A binder for profilin, here the actin-binding protein from Saccharomycetales yeasts, has to cover a helical surface of mixed chemistry. Aliphatic and aromatic side chains lie among polar and charged ones, and burying the former must not leave the latter without hydrogen-bond partners. The binder is a 125-residue nanobody with three variable loops, CDR1 to CDR3.

Target sequence: MSWQAYTDNLIATGKIDRAALYSRAGDSQWAQSQNLVLGGGEIQELAQGYDNPSELQAKGLHVQGQKYFLIKADDRSIYGKHDAEGIIAVRTKQTILIGHYPAGVQAGEATTIVEKLADYLISVGY

Starting nanobody: QVQLQESGGGLVQAGGSLRLSCAASGRTSRIAMTGWFRQAPGKEREFVATINRIFPREYYTDSVKGRFTISRDNAKNTVYLQMNSLKPDDTAVYYCAASDDLSTEYDDESEYGYWGQGTQVTVSS

The predicted pose of the binder on its target:
């Protein structure tokens, strides 16, 4: 399994401009494209938010020093927004799949893209 | 595993059209990409087109762009290659191929682990 191909395929959609794939616990980055790298506190804040969203609800999520206001958080999906940009972070059986979309991209379109790839990962056991 | 079966090949006059089908069976949820390769007599097998099953993204070799269209019907687990404006140079055995992993090397046959038996397309001048 080439994890780099997965983040590169998100970029290739033309709707996701930065992408990353982390282990489900957030303790290892398996791949990234276009320099989406979360700091240790940032990825741990995100990874814990799927089971306990209270801190994310209070403080938002942080990606490379930028705060994103929380739009949604459940056991699978965490979405954040800053101005017209956003973060789509979807947890699978073994991973957290993260996409950033720039201004000009519809949030629902970006969401569908990341969620579809997450569905595939789940279907093959990741 | 995954089994692939091509159909739709045949003899057609130059300028004509054919529609190839590639039906997948078995563990089809594992498929990430499905594509078509072709091999003309005396030539190496070459990439024609591929489609990403996860996203609606299609890729084509330059010589078929604008003439061939790849598409998929997920409910039928079938990928189609609509071939229009056929030329004698399109004469080949066409192979359906599938991968259970994503790749950016989508035109490299080594990235495809599952192959059909091939279907002959003959374009008369």
């Amino acid at each position: 399994m080439s994890w780099q191909a997965y983040t590169d395929n998100l970029i290739a959609t033309g709707k996701i401009d930065r992408a990353a794939l982390y282990s489900r616990a957030g303790d290892s980055q398996w791949a990234q494209s276009q320099n989406l790298v979360l700091g240790g506190g940032e990825i741990q804040e995100l990874a814990q938010g799927y089971d306990n969203p209270s801190e994310l609800q209070a403080k938002g999520l942080h990606v490379q020093g930028q705060k994103y206001f929380l739009i949604k958080a459940d056991d699978r999906s965490i979405y954040g927004k800053h101005d017209a940009e956003g973060i789509i972070a979807v947890r699978t059986k073994q991973t957290i799949l993260i996409g950033h979309y720039p201004a000009g991209v519809q949030a629902g379109e970006a969401t569908t893209i990341v969620e579809k790839l997450a569905d595939y990962l789940i279907s093959v056991g990741y | 595993q995954v089994q692939l079966q091509e159909s739709g090949g045949g003899l057609v006059q130059a300028g004509g059209s054919l529609r190839l089908s590639c039906a997948a069976s078995g563990r089809t949820s594992r498929i990430a990409m499905t594509g078509w390769f072709r091999q003309a007599p005396g030539k190496e097998r070459e990439f024609v087109a591929t489609i990403n099953r996860i996203f609606p993204r299609e890729y084509y070799t330059d010589s078929v762009k604008g003439r061939f269209t790849i598409s998929r019907d997920n409910a039928k687990n079938t990928v189609y290659l609509q071939m229009n404006s056929l030329k004698p140079d399109d004469t080949a055995v066409y192979y359906c191929a599938a991968s259970d992993d994503l790749s950016t090397e989508y035109d490299d046959e080594s990235e495809y682990g599952y192959w059909g038996q091939g279907t002959q397309v003959t374009v008369s001048s």

Residues are numbered sequentially along each chain, not by an antibody scheme. All structures and effects on binding are computed from predicted interfaces rather than measured. Each step modifies the current lead, the best design so far, which is initially the starting nanobody.

## Step 1: Position 29

The first substitution is serine 29 to histidine in CDR1, where the serine grazes profilin's Tyr120 and Ser123. With it, the binder is predicted to bind about as tightly, and the lead is unchanged. Histidine also reaches the target's Val124, but its contacts remain marginal, probably too light to matter.

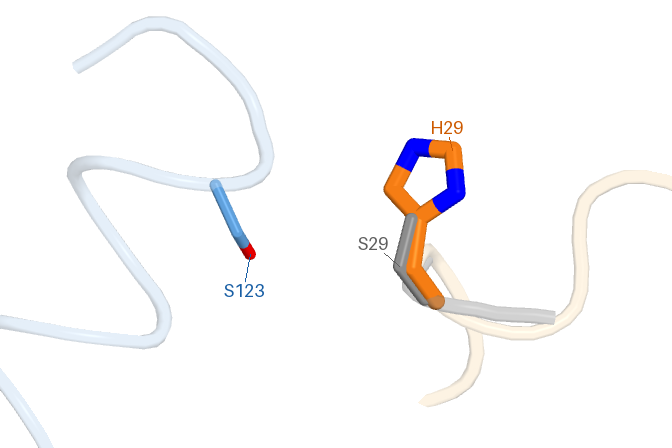
Serine 29 to histidine near profilin's Ser123, with the old side chain gray, the new one orange and target residues blue. Throughout, dashed lines are the polar contacts of just the one model drawn; some don't hold up in repeat predictions, and the text doesn't count them.

## Step 2: Position 101

In CDR3, aspartate 101 to glutamate alters a residue that rests against profilin's Met1 and hydrogen-bonds to its Tyr6. The variant is computed to be far worse than the current lead and is dropped. Glutamate keeps the Met1 contact but loses the hydrogen bond, suggesting that the extra methylene misplaces the carboxylate in this loop arrangement.

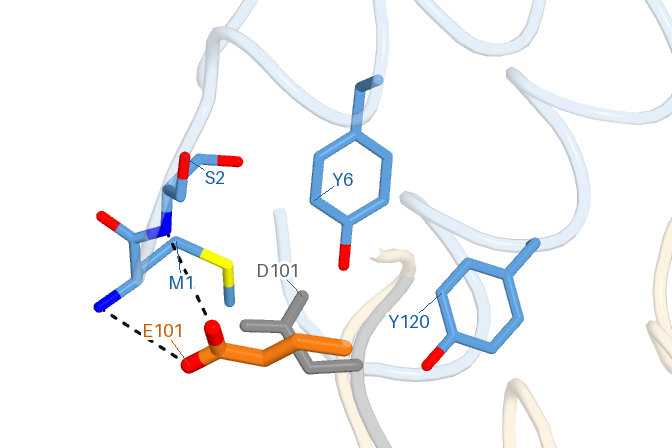
Aspartate 101 to glutamate, with profilin's Met1, Ser2, Tyr6 and Tyr120.

## Step 3: Position 100

Aspartate 100 to glutamate lengthens the adjacent CDR3 residue, which forms a backbone hydrogen bond with profilin's Tyr120. The modelled interface is much poorer, so aspartate stays. No reliable complex emerges. A backbone bond need not depend on the side chain, so the shorter acid may instead help shape the loop.

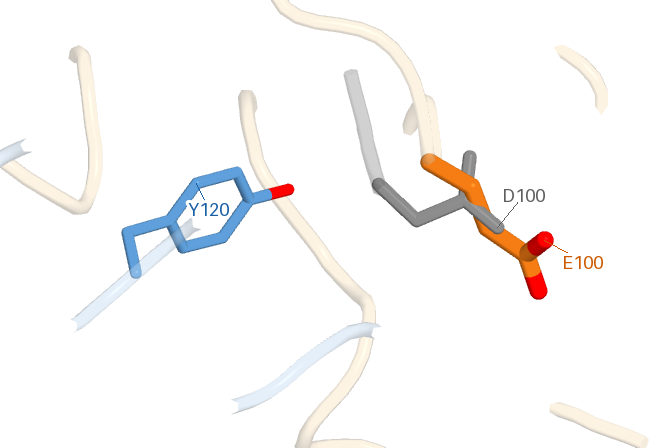
Aspartate 100 to glutamate beside profilin's Tyr120.

## Step 4: Position 102

Leucine 102 to tyrosine replaces a CDR3 side chain lying against profilin's Tyr6 and Asn9. The binder is predicted to bind far less tightly, and leucine is retained. The variant cannot be placed with confidence; plausibly, a long, rigid phenol does not fit the space that leucine occupies.

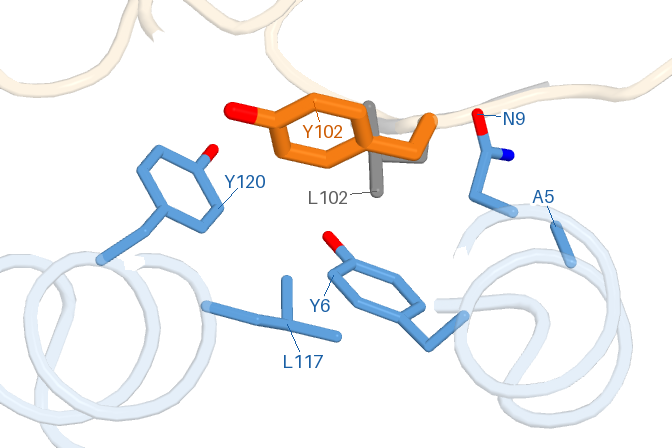
Leucine 102 to tyrosine, overlaid on the earlier pose near profilin's Tyr6, Asn9, Leu117 and Tyr120.

## Step 5: Positions 31, 55 and 104

This step combines isoleucine 31 to asparagine, phenylalanine 55 to isoleucine and threonine 104 to arginine. Ile31 brushes profilin's Tyr120, Phe55 in CDR2 covers its Asn9, Thr13, Ile113 and Leu117, and Thr104 meets its Asp8. The set is computed to be far worse than the current lead and is discarded. Its binding geometry is uncertain. Isoleucine's branching near the backbone might spoil the fit at 55, but no single substitution can be blamed.

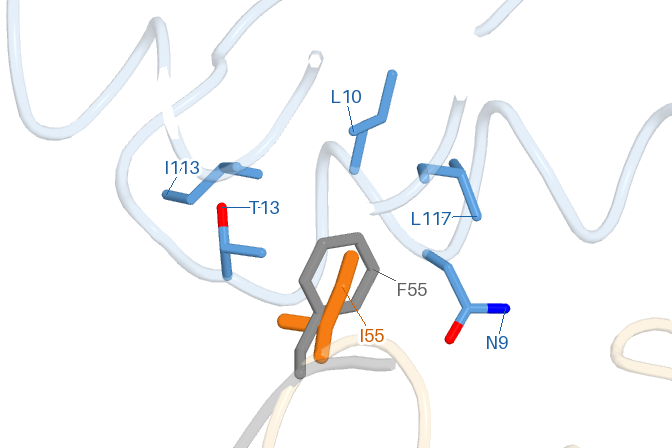
Phenylalanine 55 to isoleucine, with profilin's Asn9, Leu10, Thr13, Ile113 and Leu117.

## Step 6: Positions 55, 59 and 101

Phenylalanine 55 to tyrosine accompanies tyrosine 59 to leucine and aspartate 101 to asparagine. Phe55 sits on the patch around profilin's Ile113, Tyr59 has no persistent target contact, and Asp101 bonds to profilin's Tyr6. The predicted interface is much weaker, and the lead stands. Again there is no dependable structure. Burying a hydroxyl at 55 could be costly, although either companion change might be responsible.

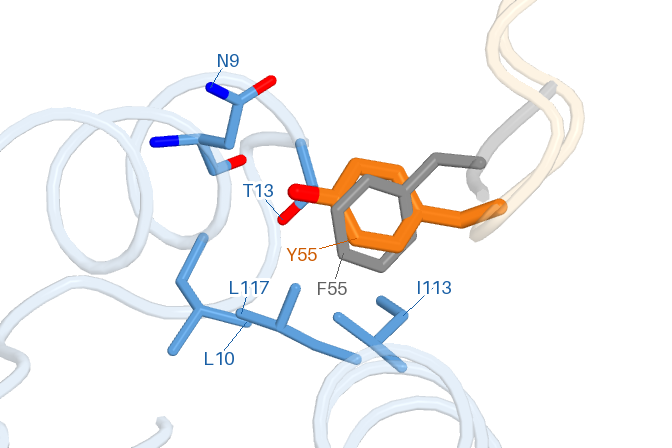
Phenylalanine 55 to tyrosine, with profilin's Asn9, Thr13, Ile113 and Leu117.

## Step 7: Positions 29, 101 and 107

The substitutions are serine 29 to phenylalanine, aspartate 101 to arginine and aspartate 107 to asparagine. Ser29 skims profilin's Tyr120 and Ser123, Asp101 engages its Met1 and Tyr6, and Asp107 has no stable partner on it. With these, the binder is expected to bind less tightly, and none is kept. Phe29 adds only a glancing contact with the target's Val124, Arg101 merely brushes its Tyr6, and Asn107 stays unengaged. The binder's Ala32 also leaves profilin's Tyr120. These losses may contribute, but the three effects cannot be separated.

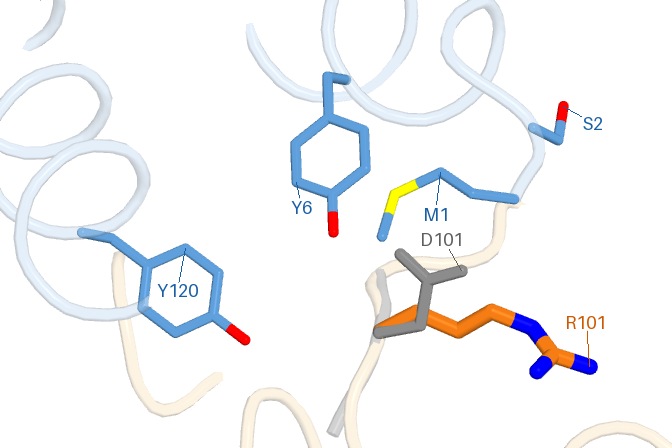
Aspartate 101 to arginine, with profilin's Met1, Ser2, Tyr6 and Tyr120.

## Step 8: Position 55

Phenylalanine 55 to glutamate alters only the residue covering profilin's Asn9, Thr13, Ile113 and Leu117. The computed result is far worse than the current lead, which remains. No credible pose is found, probably because a carboxylate must shed water to lie against aliphatic side chains and gains little in return.

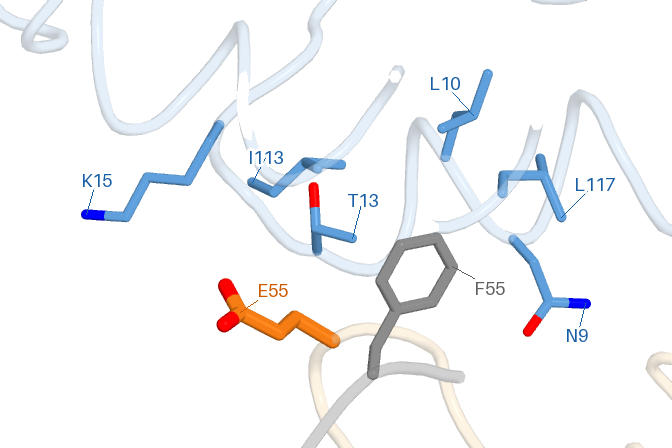
Glutamate in place of phenylalanine 55, overlaid on the earlier pose near profilin's Thr13, Lys15, Ile113 and Leu117.

## Step 9: Position 55

Phenylalanine 55 to alanine reduces the side chain on that same patch to a methyl group. The modelled interface is far inferior, and phenylalanine stays. The complex is again poorly defined. Since alanine brings no charge, the patch seems to need enough nonpolar bulk to cover it.

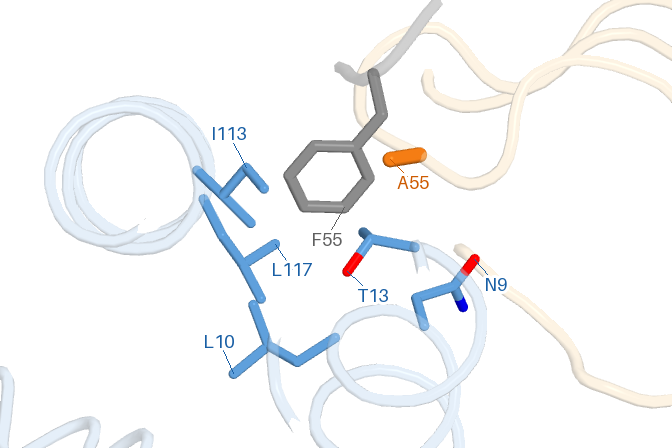
Phenylalanine 55 to alanine, with profilin's Asn9, Thr13, Ile113 and Leu117.

## Step 10: Position 33

Methionine 33 to phenylalanine changes a CDR1 residue with no lasting target contact. The binder is predicted to bind more tightly, and this variant becomes the current lead. Phe33 makes no steady contact either, while the binder's Ala32 and Asp101 lose their packing against profilin's Tyr120 and Met1, respectively. The contacts do not explain the gain; the ring may support the loops from within.

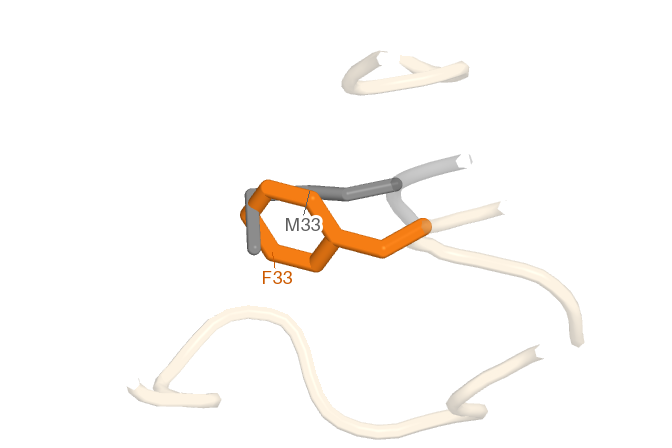
Methionine 33 to phenylalanine, with no target residue close enough to be drawn.

## Step 11: Positions 30, 57 and 101

Arginine 30 to alanine is combined with arginine 57 to leucine and aspartate 101 to arginine. Arg30 has a backbone hydrogen bond with profilin's Tyr120 and leans on its Val124, Arg57 grazes its Ala12, and Asp101 now only skims its Met1 and Tyr120. The combination is computed to be better than the current lead, and all three are carried forward.

Ala30 preserves the backbone bond, Leu57 settles against the target's Ala12, and Arg101 rests on its Met1. The binder's Leu102 gains a backbone hydrogen bond with profilin's Tyr6, while its Ser29 loses one with Ser123 and its Ser103 leaves the target's Ser2. Leucine plausibly suits alanine's methyl group better than arginine does, but credit cannot be assigned. Arg101 also featured in step 7, so its value may depend on context.

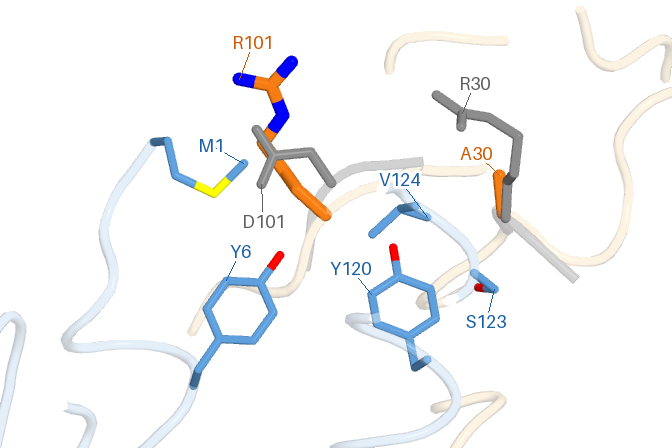
Arginine 30 to alanine and aspartate 101 to arginine, with profilin's Met1, Tyr6, Tyr120, Ser123 and Val124.

## Step 12: Position 29

Serine 29 to histidine is repeated on the new lead, where serine still only brushes profilin's Tyr120 and Ser123. The predicted interface improves, and histidine is adopted. It now lies firmly against the target's Ser123. The same substitution was neutral in step 1, so the intervening changes may have positioned CDR1 to use the larger side chain.

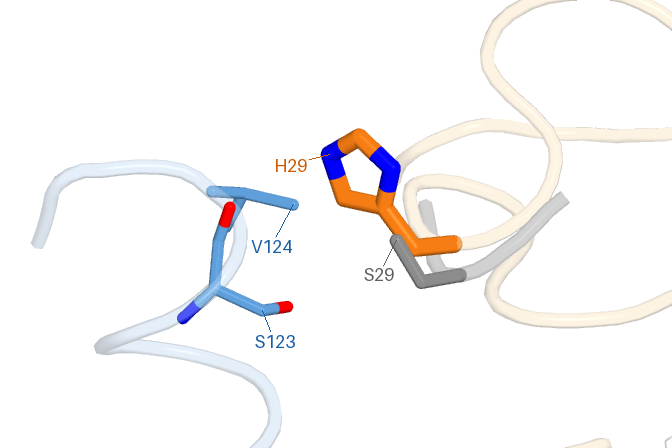
Serine 29 to histidine, with profilin's Ser123 and Val124.

## Step 13: Position 27

Arginine 27 to lysine exchanges a CDR1 residue that has no consistent contact with profilin. The binder is expected to bind about as tightly, and arginine remains. Lysine is equally unengaged, as might be anticipated for a charge-conserving change outside the interface.

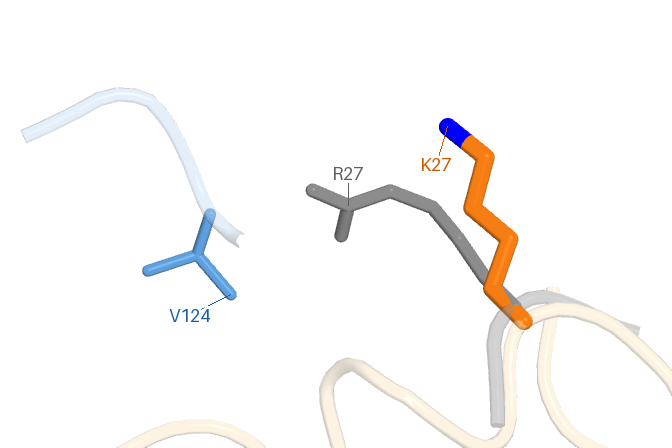
Arginine 27 to lysine, with profilin's Val124.

## Step 14: Positions 29, 54 and 55

Histidine 29 to serine joins isoleucine 54 to valine and phenylalanine 55 to leucine. His29 rests on profilin's Ser123, Ile54 spans its Lys116, Leu117 and Tyr120, and Phe55 covers its Asn9, Leu10, Thr13, Ile113 and Leu117. The variant is computed to be roughly equivalent to the current lead and does not replace it.

Ser29 forms a backbone hydrogen bond with the target's Ser123, Val54 retains only Tyr120, and Leu55 keeps every partner but Leu10. The binder's Leu57 gains profilin's Asn9 and Thr13, and Leu102 gains its Ala5. Meanwhile, the binder's Asn52 and Leu102 lose their hydrogen bonds, and its Arg101 leaves profilin's Met1. Gains and losses may simply cancel.

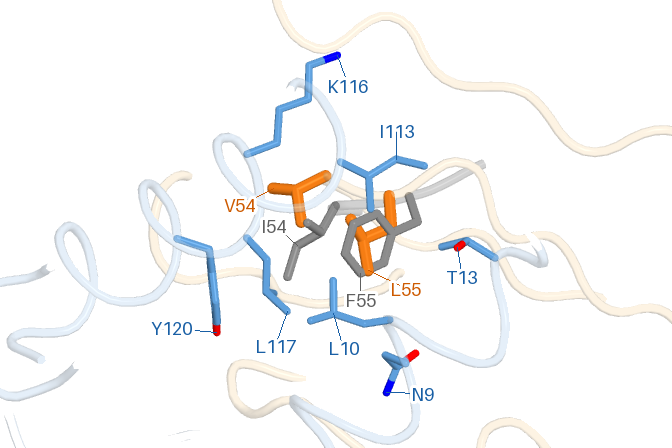
Phenylalanine 55 to leucine and isoleucine 54 to valine, with profilin's Asn9, Thr13, Ile113, Lys116, Leu117 and Tyr120.

## Step 15: Position 54

Isoleucine 54 to alanine shortens the CDR2 side chain spanning profilin's Lys116, Leu117 and Tyr120. The modelled interface is far worse, so isoleucine is kept. No trustworthy pose results. Valine still reached the target's Tyr120, whereas a methyl group probably leaves too much of this surface uncovered.

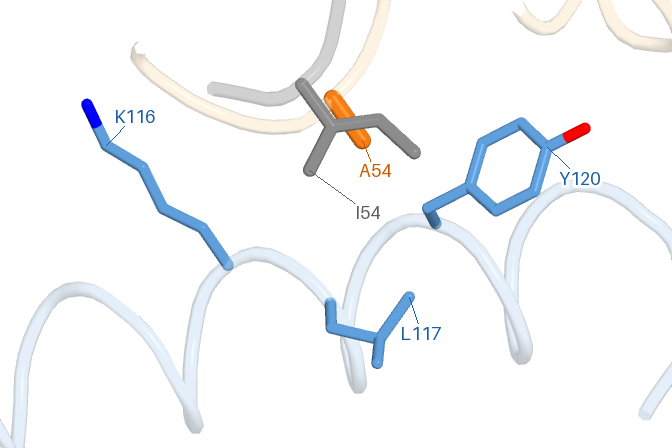
Isoleucine 54 to alanine, with profilin's Lys116, Leu117 and Tyr120.

## Step 16: Position 55

Phenylalanine 55 to leucine is now made alone, at the patch formed by profilin's Asn9, Leu10, Thr13, Ile113 and Leu117. The binder is predicted to bind more tightly, and the variant becomes the current lead. Leu55 gives up only Leu10, and the binder's Leu57 extends onto the target's Asn9 and Thr13. The binder's Arg101 loses profilin's Met1, and its Leu102 loses the backbone bond with Tyr6. Leucine seems large enough to cover the patch yet compact enough to admit Leu57. By comparison, the other two substitutions in step 14 together appear to have offset this benefit.

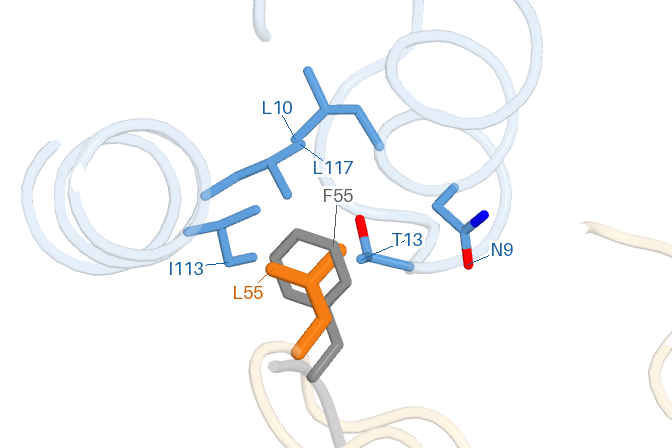
Phenylalanine 55 to leucine, with profilin's Asn9, Leu10, Thr13, Ile113 and Leu117.

## What the site favors

The design from step 16 is the best overall, with a confidently modelled interface and predicted binding far better than at the start. It carries His29, Ala30, Phe33, Leu55, Leu57 and Arg101.

Final sequence: QVQLQESGGGLVQAGGSLRLSCAASGRTHAIAFTGWFRQAPGKEREFVATINRILPLEYYTDSVKGRFTISRDNAKNTVYLQMNSLKPDDTAVYYCAASDRLSTEYDDESEYGYWGQGTQVTVSS

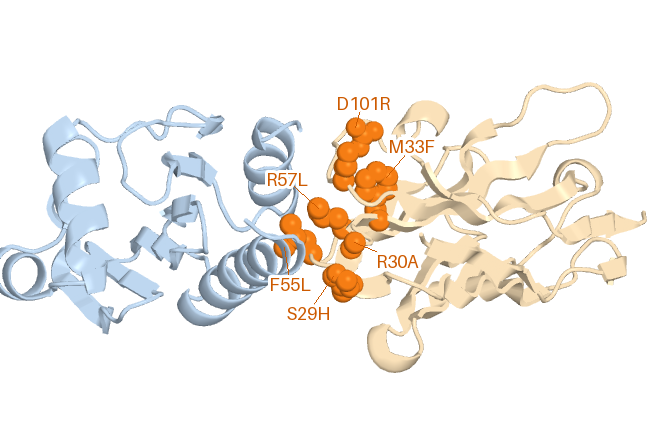
The final complex, with profilin pale blue, the nanobody pale orange and side chains that differ from the start as orange spheres.

The predictions favor a nonpolar CDR2 core: isoleucine at 54 against profilin's Lys116, Leu117 and Tyr120, and leucine rather than phenylalanine at 55 against its Asn9, Thr13, Ile113 and Leu117. Leucine at 57 extends this coverage to the target's Ala12, although it was never tested alone, and leucine at 102 fits against its Ala5, Tyr6 and Asn9.

Polar contacts surround that core. Profilin's Asn9 hydrogen-bonds with the binder's Asn52 and Tyr106 and makes a backbone bond with its Ser103, while profilin's Tyr120 makes backbone bonds with the binder's Ala30 and Asp100. Phenylalanine at 33 is favored despite lacking direct contact, and histidine at 29 only in the later background.

The predictions argue against alanine at 54 or 55, an acid at 55, tyrosine at 102, and lengthening either starting aspartate at 100 or 101 to glutamate.